# Designing a minibinder against a PilZ domain-containing protein

A phenylalanine on one of the target's strands marks this binding site, with aliphatic side chains nearby and several arginines around them. The target is a PilZ domain-containing protein from Rhodopseudomonas, and the binder is a helical miniprotein of 76 residues.

Target sequence: MTIPEKRKHRRVGFDRGVDAWIMSIDGTWRLTCKLRDASVEGARLVPSSLDKLKEKEFFLLLSSTGLAYRRCELAWINGDEIGVKFLRLKR

Starting binder: NNSNQSVRNIVNLFMWPVELRIDDLGGDPKKVIRYLKMQKSKVEKIKDPKYAEAKKIILSRLDDLLKEYEEELAAQ

The predicted pose of the binder on its target:
């Protein structure tokens, strides 16, 4: 670690949530969600439907910014909220 | 709709992906500095007065990060 990144765990919140999308890895389904907060390691989301969220890995898409999506792993479910952990591909 | 976001949300929507990309680039300050300069140039070109306040904050945050990584590079 060349830089001490205290900010890796710092979460930023989003007033009223931000529109985002969850998409399956194979692209066969997607659903809307609200992004409630985020850090470099993960996010708290409110999916439009938990019933369609069958897999533990999926993509988070940030349509409002036009930025690239991030692969996620489901970490927890609490009511209508989920926590996700971002996956990094080390080659 | 995300077009009505607060200044705080606009700043966070920009800076959070910036932080993600810095993390992806790991401990390579040369790559981080190049990325940050590209983002700064892109933000400087924003002319829409709707984003004027968020732009000022984002540029300040990008300059702070650039200083941090330029000092890291100089220490190597």
């Amino acid at each position: 670690m060349t830089i001490p990144e205290k900010r890796k765990h710092r979460r930023v919140g989003f007033d009223r949530g931000v529109d985002a999308w969850i998409m399956s890895i194979d692209g066969t389904w997607r659903l809307t969600c609200k992004l409630r907060d985020a850090s470099v390691e993960g996010a708290r989301l409110v999916p439009s439907s938990l019933d369609k969220l069958k897999e533990k890995e999926f993509f988070l898409l940030l349509s409002s910014t036009g930025l690239a999506y991030r692969r996620c792993e489901l970490a927890w479910i609490n009511g209508d909220e989920i926590g996700v952990k971002f996956l990094r591909l080390k080659r | 709709n995300n077009s009505n976001q607060s200044v705080r949300n606009i700043v966070n929507l920009f800076m959070w992906p910036v932080e993600l990309r810095i993390d992806d680039l790991g401990g390579d300050p040369k790559k981080v500095i190049r990325y940050l300069k590209m983002q700064k140039s892109k933000v400087e070109k924003i002319k829409d007065p709707k984003y004027a306040e968020a732009k000022k904050i984002i540029l300040s945050r990008l300059d702070d990060l650039l200083k941090e990584y330029e000092e890291e590079l100089a220490a190597q």

Every structure and binding effect described here is inferred by computation, not observed in an experiment.

The binder's first helix lies across the target's Phe14, Val40 and Phe86, while its third helix approaches the target's Arg7. Each mutant is built on the current lead, initially the starting binder, and compared with it. Mutations are carried forward only when a mutant becomes the lead.

## Mutant 1

What happens with methionine in place of the binder's Leu20, in the first helix?

Predicted affinity is essentially unchanged, so leucine stays. Leucine packs against the target's Val40 and Phe86, and methionine keeps these contacts while also reaching Arg70. Elsewhere, the binder's Asn2 loses a hydrogen bond to the target's Asp19 backbone. A flexible hydrophobic chain of similar size appears to serve equally well.

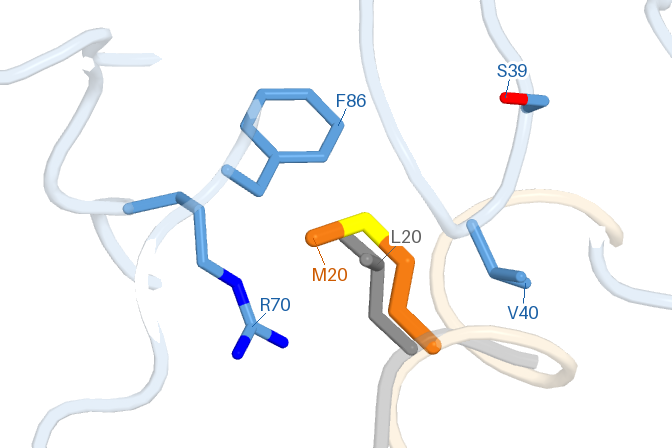
Methionine in place of Leu20, with the old side chain gray, the new one orange, and the target's Ser39, Val40, Arg70 and Phe86 blue. Dashes in these pictures mark polar contacts in a single prediction; the discussion ignores those that don't recur across predictions.

## Mutant 2

How does the binder fare with arginine in place of Ser6, early in the first helix?

Predicted affinity is much lower. Serine hydrogen-bonds to the target's Asp15, whereas the mutant cannot be placed on the target with confidence. Arginine might seem a natural partner for aspartate, but its long side chain may not suit this spot.

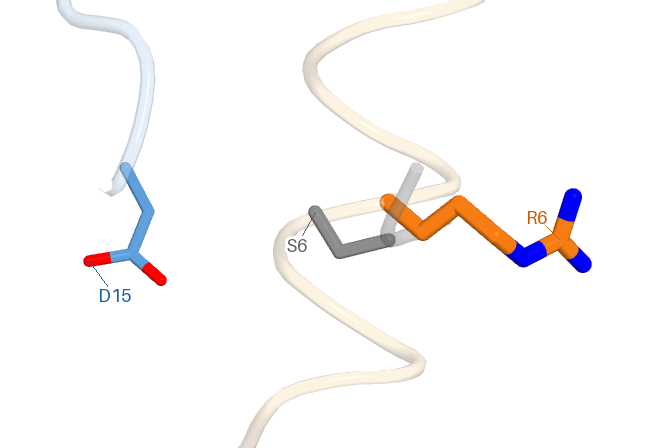
Arginine in place of Ser6, shown with the target's Asp15.

## Mutant 3

What is the effect of isoleucine in place of Pro17, midway along the binder's first helix?

This mutation is expected to enhance affinity greatly, and the mutant becomes the current lead. Proline only grazes the target's Leu62, and isoleucine has no consistent contact in this model. Farther along, the binder's Leu20 gains a backbone hydrogen bond to the target's Arg70, and its Asp23 now packs against the target's Val40. The binder's Arg61 no longer sits near the like-charged target Arg10, though its Leu13 loses contact with the target's Val18.

Proline lacks the amide hydrogen needed for regular helical bonding, so replacing it probably lets the whole helix sit better.

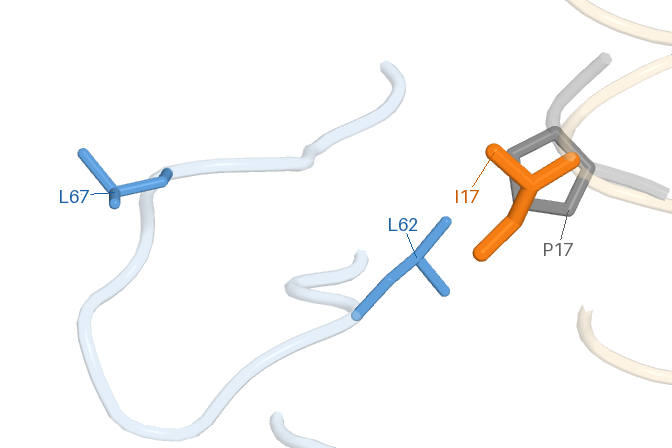
Isoleucine in place of Pro17, shown with the target's Leu62 and Leu67.

## Mutant 4

What follows from alanine in place of Gln5 and phenylalanine in place of Leu20, both in the binder's first helix?

The pair is expected to reduce affinity sharply. Alanine packs against the target's Asp15, which glutamine only skims. Phenylalanine keeps leucine's packing on the target's Val40, Arg70 and Phe86 but loses the backbone hydrogen bond to Arg70. The binder's Trp16 also loses contact with the target's Leu35. This mutant alone cannot show which mutation is responsible.

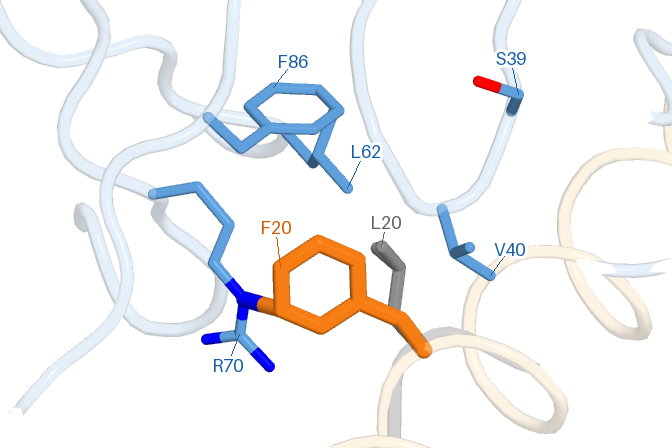
Phenylalanine in place of Leu20, shown with the target's Ser39, Val40, Leu62, Arg70 and Phe86.

## Mutant 5

What does phenylalanine in place of the binder's Leu20 do by itself?

Predicted affinity is again far lower, so this mutation could account for the previous result. The ring still meets the target's Val40 and Phe86, but both the packing and the backbone hydrogen bond with Arg70 disappear. Given that methionine is tolerated, the likely problem is the ring's rigid bulk.

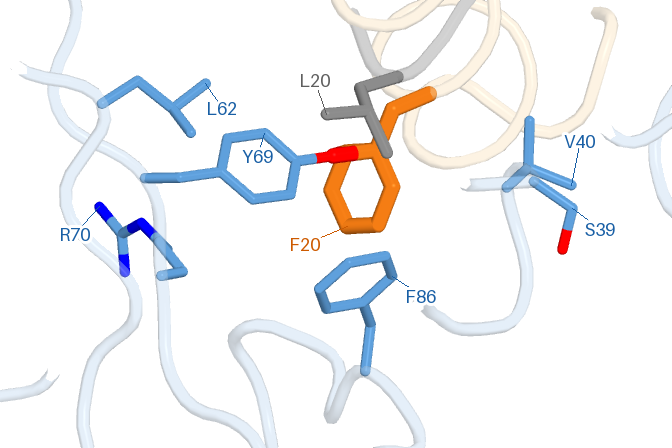
Phenylalanine in place of Leu20, shown with the target's Ser39, Val40, Leu62, Tyr69, Arg70 and Phe86.

## Mutant 6

How does the first helix respond to isoleucine in place of Gln5 and glutamate in place of Leu20?

Predicted affinity is much lower, and no reliable binding arrangement emerges. The binder's Gln5 has only glancing contacts to lose, while Leu20 covers the target's Val40 and Phe86. Burying a charge against those hydrophobic residues is a plausible cause, although the mutations are not separated.

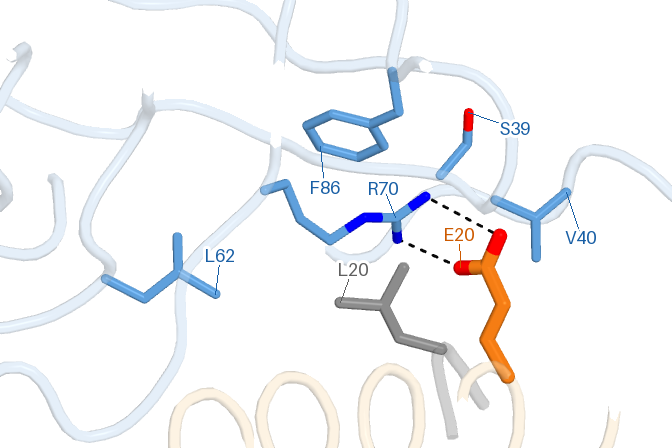
Glutamate in place of Leu20, shown with the target's Ser39, Val40, Leu62, Arg70 and Phe86.

## Mutant 7

What comes of glutamine in place of Asn1, at the binder's tip, and phenylalanine in place of Glu68, in its third helix?

Together they leave predicted affinity about level, and neither is kept. Position 1 gives up a faint contact with the target's Asp19. Glutamate's salt bridge to the target's Arg7 is replaced by a slight touch of the ring on Ile3. The binder's Asp23 also loses the target's Lys8 and Val40. These contacts appear dispensable here.

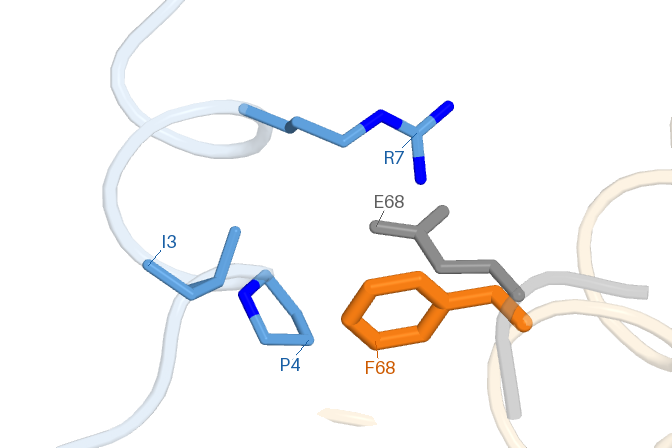
Phenylalanine in place of Glu68, shown with the target's Ile3, Pro4 and Arg7.

## Mutant 8

What results from arginine in place of Ser6 together with aspartate in place of Glu19, both in the first helix?

The combination is expected to reduce affinity. Serine lies lightly against the target's Asp15 in the current lead, and arginine finds no lasting partner. Aspartate keeps glutamate's packing on the target's Arg7 but moves the salt bridge to Arg10. The binder's Gln5 gains packing on the target's Asp15 and Arg16, while its Asn9 stops packing on Asp15. Arginine is the likelier cause, given mutant 2.

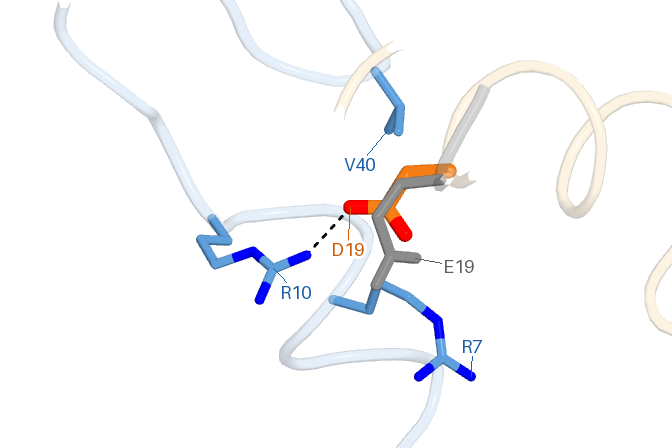
Aspartate in place of Glu19, shown with the target's Arg7, Arg10 and Val40.

## Mutant 9

What does glutamine in place of Asp23, late in the binder's first helix, change?

Predicted affinity barely moves, and the current lead stands. Aspartate forms salt bridges with the target's Lys8 and Arg88 and packs on Val40, whereas glutamine merely packs on Arg88. The charge may add little because exposed ion pairs compete with water.

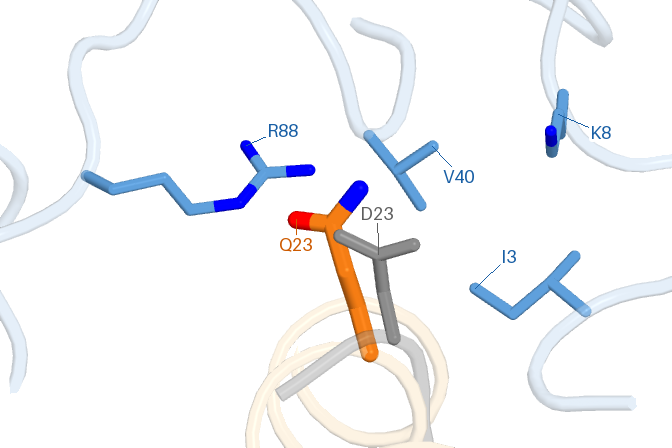
Glutamine in place of Asp23, shown with the target's Ile3, Lys8, Val40 and Arg88.

## Mutant 10

How does proline in place of Asn2, at the start of the first helix, affect the binder?

No appreciable change in affinity is predicted, and asparagine stays. It packs on the target's Asp19 and hydrogen-bonds to that residue's backbone, while proline makes no regular contact. The binder's Asp23 also loses its salt bridge to the target's Lys8. Proline is probably tolerated because a helix's first turn does not need the missing amide hydrogen.

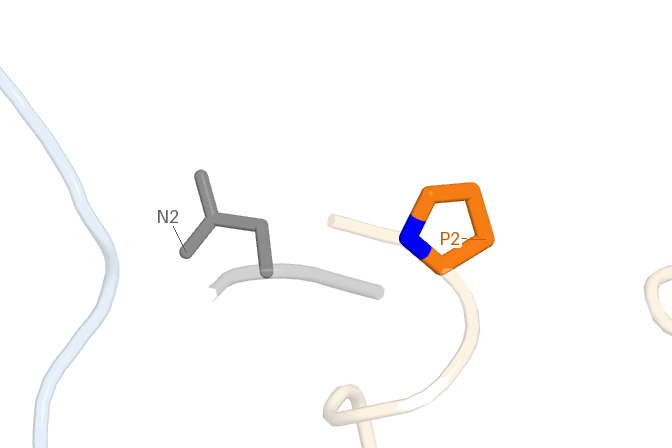
Proline in place of Asn2, with the old binder laid onto the new pose and no target residue close enough to draw.

## Mutant 11

What happens with valine in place of Leu13, in the first helix, and methionine in place of Glu68, in the third?

Predicted affinity is far lower, and the binder's position becomes uncertain. In the current lead, Leu13 packs on the target's Phe14 and Glu68 pairs with the target's Arg7. Since mutant 7 tolerates losing that salt bridge, suspicion falls on the shorter valine, though it is not tested alone.

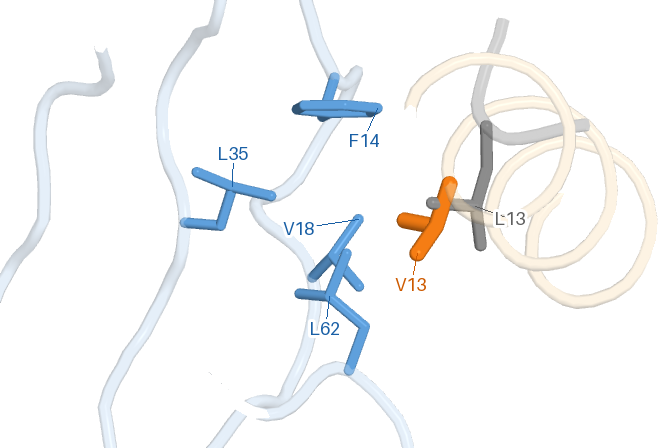
Valine in place of Leu13, shown with the target's Phe14, Val18, Leu35 and Leu62.

## Mutant 12

What is the result of isoleucine in place of the binder's Leu13?

Predicted affinity is lower. Both isomers pack on the target's Phe14, but the mutant also brings the binder's Arg21 near the target's Arg70, where like charges could repel. Isoleucine branches at the beta carbon, next to the backbone, which may suit both the helix and this surface less well.

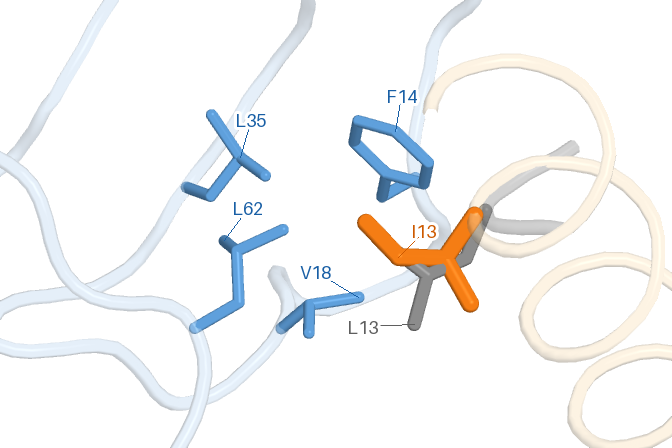
Isoleucine in place of Leu13, shown with the target's Phe14, Val18, Leu35 and Leu62.

## Mutant 13

How much does alanine in place of Leu65, in the binder's third helix, matter?

Affinity is expected to stay about the same, and leucine is retained. Either side chain only brushes the target's Arg7, so trimming it seems to sacrifice little.

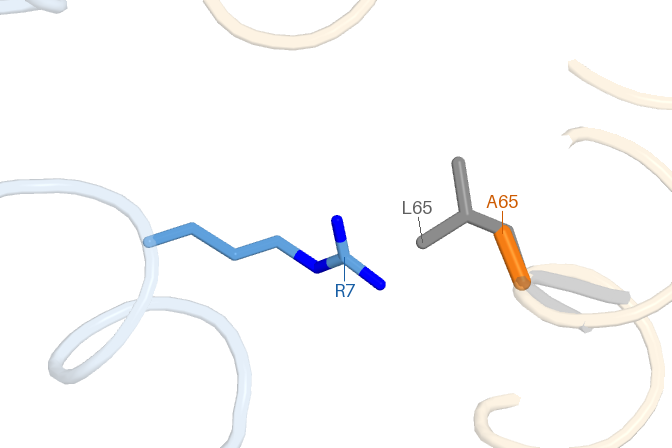
Alanine in place of Leu65, shown with the target's Arg7.

## Mutant 14

What about threonine in place of the binder's Leu13?

This mutation is expected to reduce affinity greatly. Leucine's packing on the target's Phe14 dwindles to marginal contact with Phe14 and Val18. Threonine is beta-branched like valine and isoleucine, and is also short and polar. All three results fit a preference for leucine's shape and hydrophobic reach.

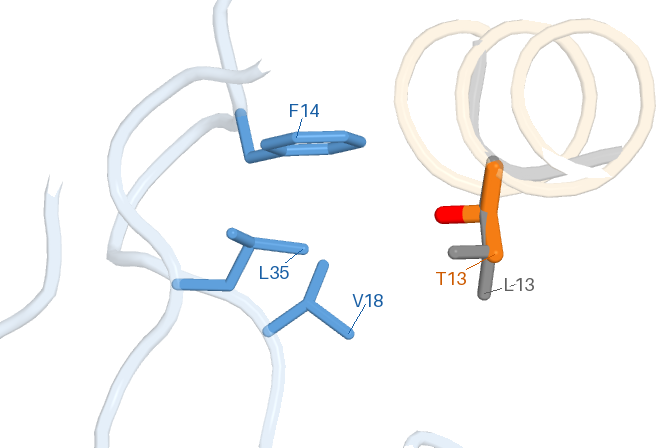
Threonine in place of Leu13, shown with the target's Phe14, Val18 and Leu35.

## Mutant 15

What follows from phenylalanine in place of Asn2, in the first helix, and arginine in place of Tyr69, in the third?

Predicted affinity is much lower. The binder's Tyr69 packs on and hydrogen-bonds to the target's Arg7, and its Asn2 engages the target's Asp19, but neither replacement holds a contact. The binder's Gln5 gains the target's Asp15 and Arg16, while its Asp23 loses the target's Val40. Mutant 10 shows that Asn2 can be spared, so a positive charge facing Arg7 is the more likely, though unisolated, cause.

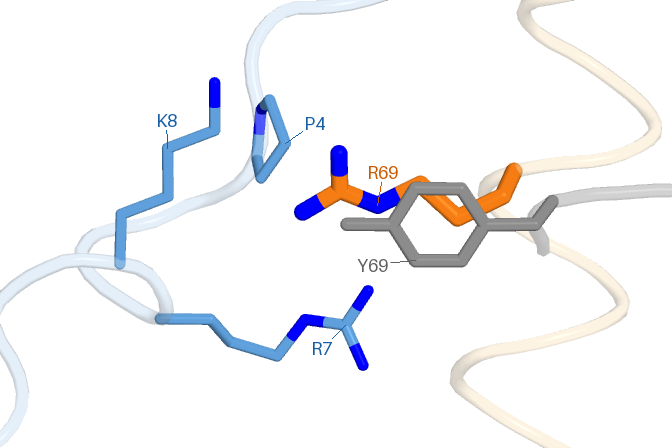
Arginine in place of Tyr69, shown with the target's Pro4, Arg7 and Lys8.

## Mutant 16

What is the effect of leucine in place of Trp16 and glutamine in place of Asp23, both in the first helix?

The pair is expected to enhance affinity, and this mutant becomes the current lead. Tryptophan packs on the target's Leu35, Ala38, Ser39, Leu62 and Phe86 and hydrogen-bonds to the Ser39 backbone. Leucine keeps only the packing on Ala38 and Ser39. Glutamine trades aspartate's salt bridges and Val40 contact for packing on the target's Ile3 and Arg88 and a hydrogen bond to Arg70. The binder's Glu68 now reaches the target's Pro4, and its Tyr69 hydrogen-bonds to the backbone of the target's Thr2.

Glutamine alone is neutral in mutant 9, so the gain probably needs leucine, alone or in combination. The smaller side chain may let the binder settle against the target's N-terminal segment.

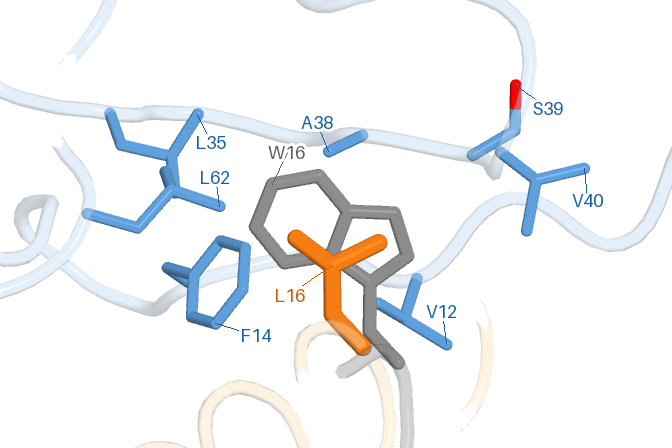
Leucine in place of Trp16, shown with the target's Val12, Phe14, Leu35, Ala38, Ser39, Val40 and Leu62.

## Mutant 17

How does the binder fare with leucine in place of Asp24, near the end of its first helix?

Predicted affinity is far lower, with no dependable model of the complex. Aspartate forms a salt bridge with the target's Arg70, which leucine cannot do. That pairing may anchor this end of the helix.

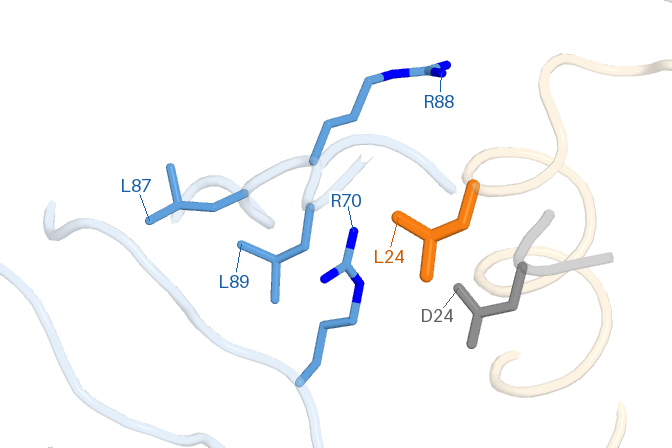
Leucine in place of Asp24, shown with the target's Arg70, Leu87, Arg88 and Leu89.

## Mutant 18

What comes of aspartate in place of Glu19, in the first helix, and arginine in place of Lys56, in the third?

Predicted affinity is much the same, and neither mutation is kept. Aspartate preserves the salt bridge to the target's Arg7 but not the packing, and neither residue at position 56 engages the target consistently. The binder's Glu72 gains the target's Met1, while its Glu68 and Tyr69 lose the target's Pro4 and Thr2 backbone, respectively. Either acid seems acceptable at position 19, which further implicates arginine at position 6 in mutant 8.

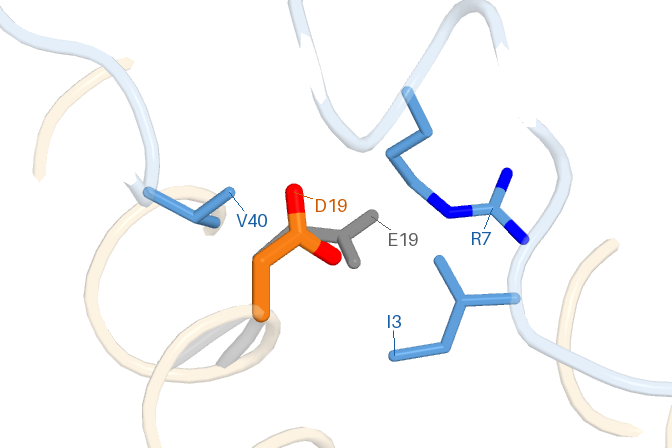
Aspartate in place of Glu19, shown with the target's Ile3, Arg7 and Val40.

## The final design

Mutant 16 is the best overall, with leucine in place of Trp16, isoleucine in place of Pro17 and glutamine in place of Asp23. Its predicted affinity is far higher than the starting binder's, and its interface is modelled with confidence.

Final binder: NNSNQSVRNIVNLFMLIVELRIQDLGGDPKKVIRYLKMQKSKVEKIKDPKYAEAKKIILSRLDDLLKEYEEELAAQ

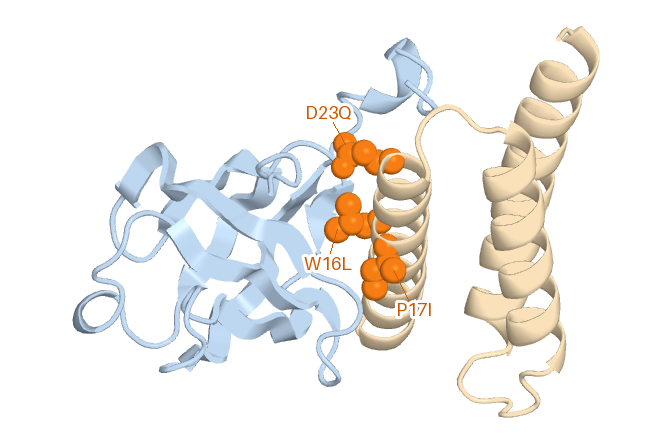
The final complex, with the target pale blue, the binder pale orange, and side chains that differ from the start as orange spheres.

## What this target wants from a binder

The predictions favor a proline-free middle in the first helix, lined with moderately sized aliphatic side chains. In the final model, the binder's Leu16 meets the target's Ala38 and Ser39, its Ile17 meets Leu62 and Ala68, and its Leu20 meets Val40, Arg70 and Phe86. Methionine also serves at position 20. Leucine is preferred at position 13, although its contact with the target's Phe14 is not evident in the final model.

Polar residues flank this strip. The binder's Arg8, Asn9 and Asn12, never varied, hold the target's stretch from Val12 to Val18. At the other end, the predictions favor the binder's Asp24 paired with the target's Arg70, supported by Gln23 when position 16 is leucine. The target's Arg7 is met by an acid at binder position 19 and by the binder's Tyr69, while positions 65 and 68 seem more forgiving.

The predictions argue against arginine at binder position 6, beta-branched residues at 13, proline at 17, phenylalanine at 20 and leucine at 24. On evidence from paired mutations only, they also discourage glutamate at 20 and arginine at 69.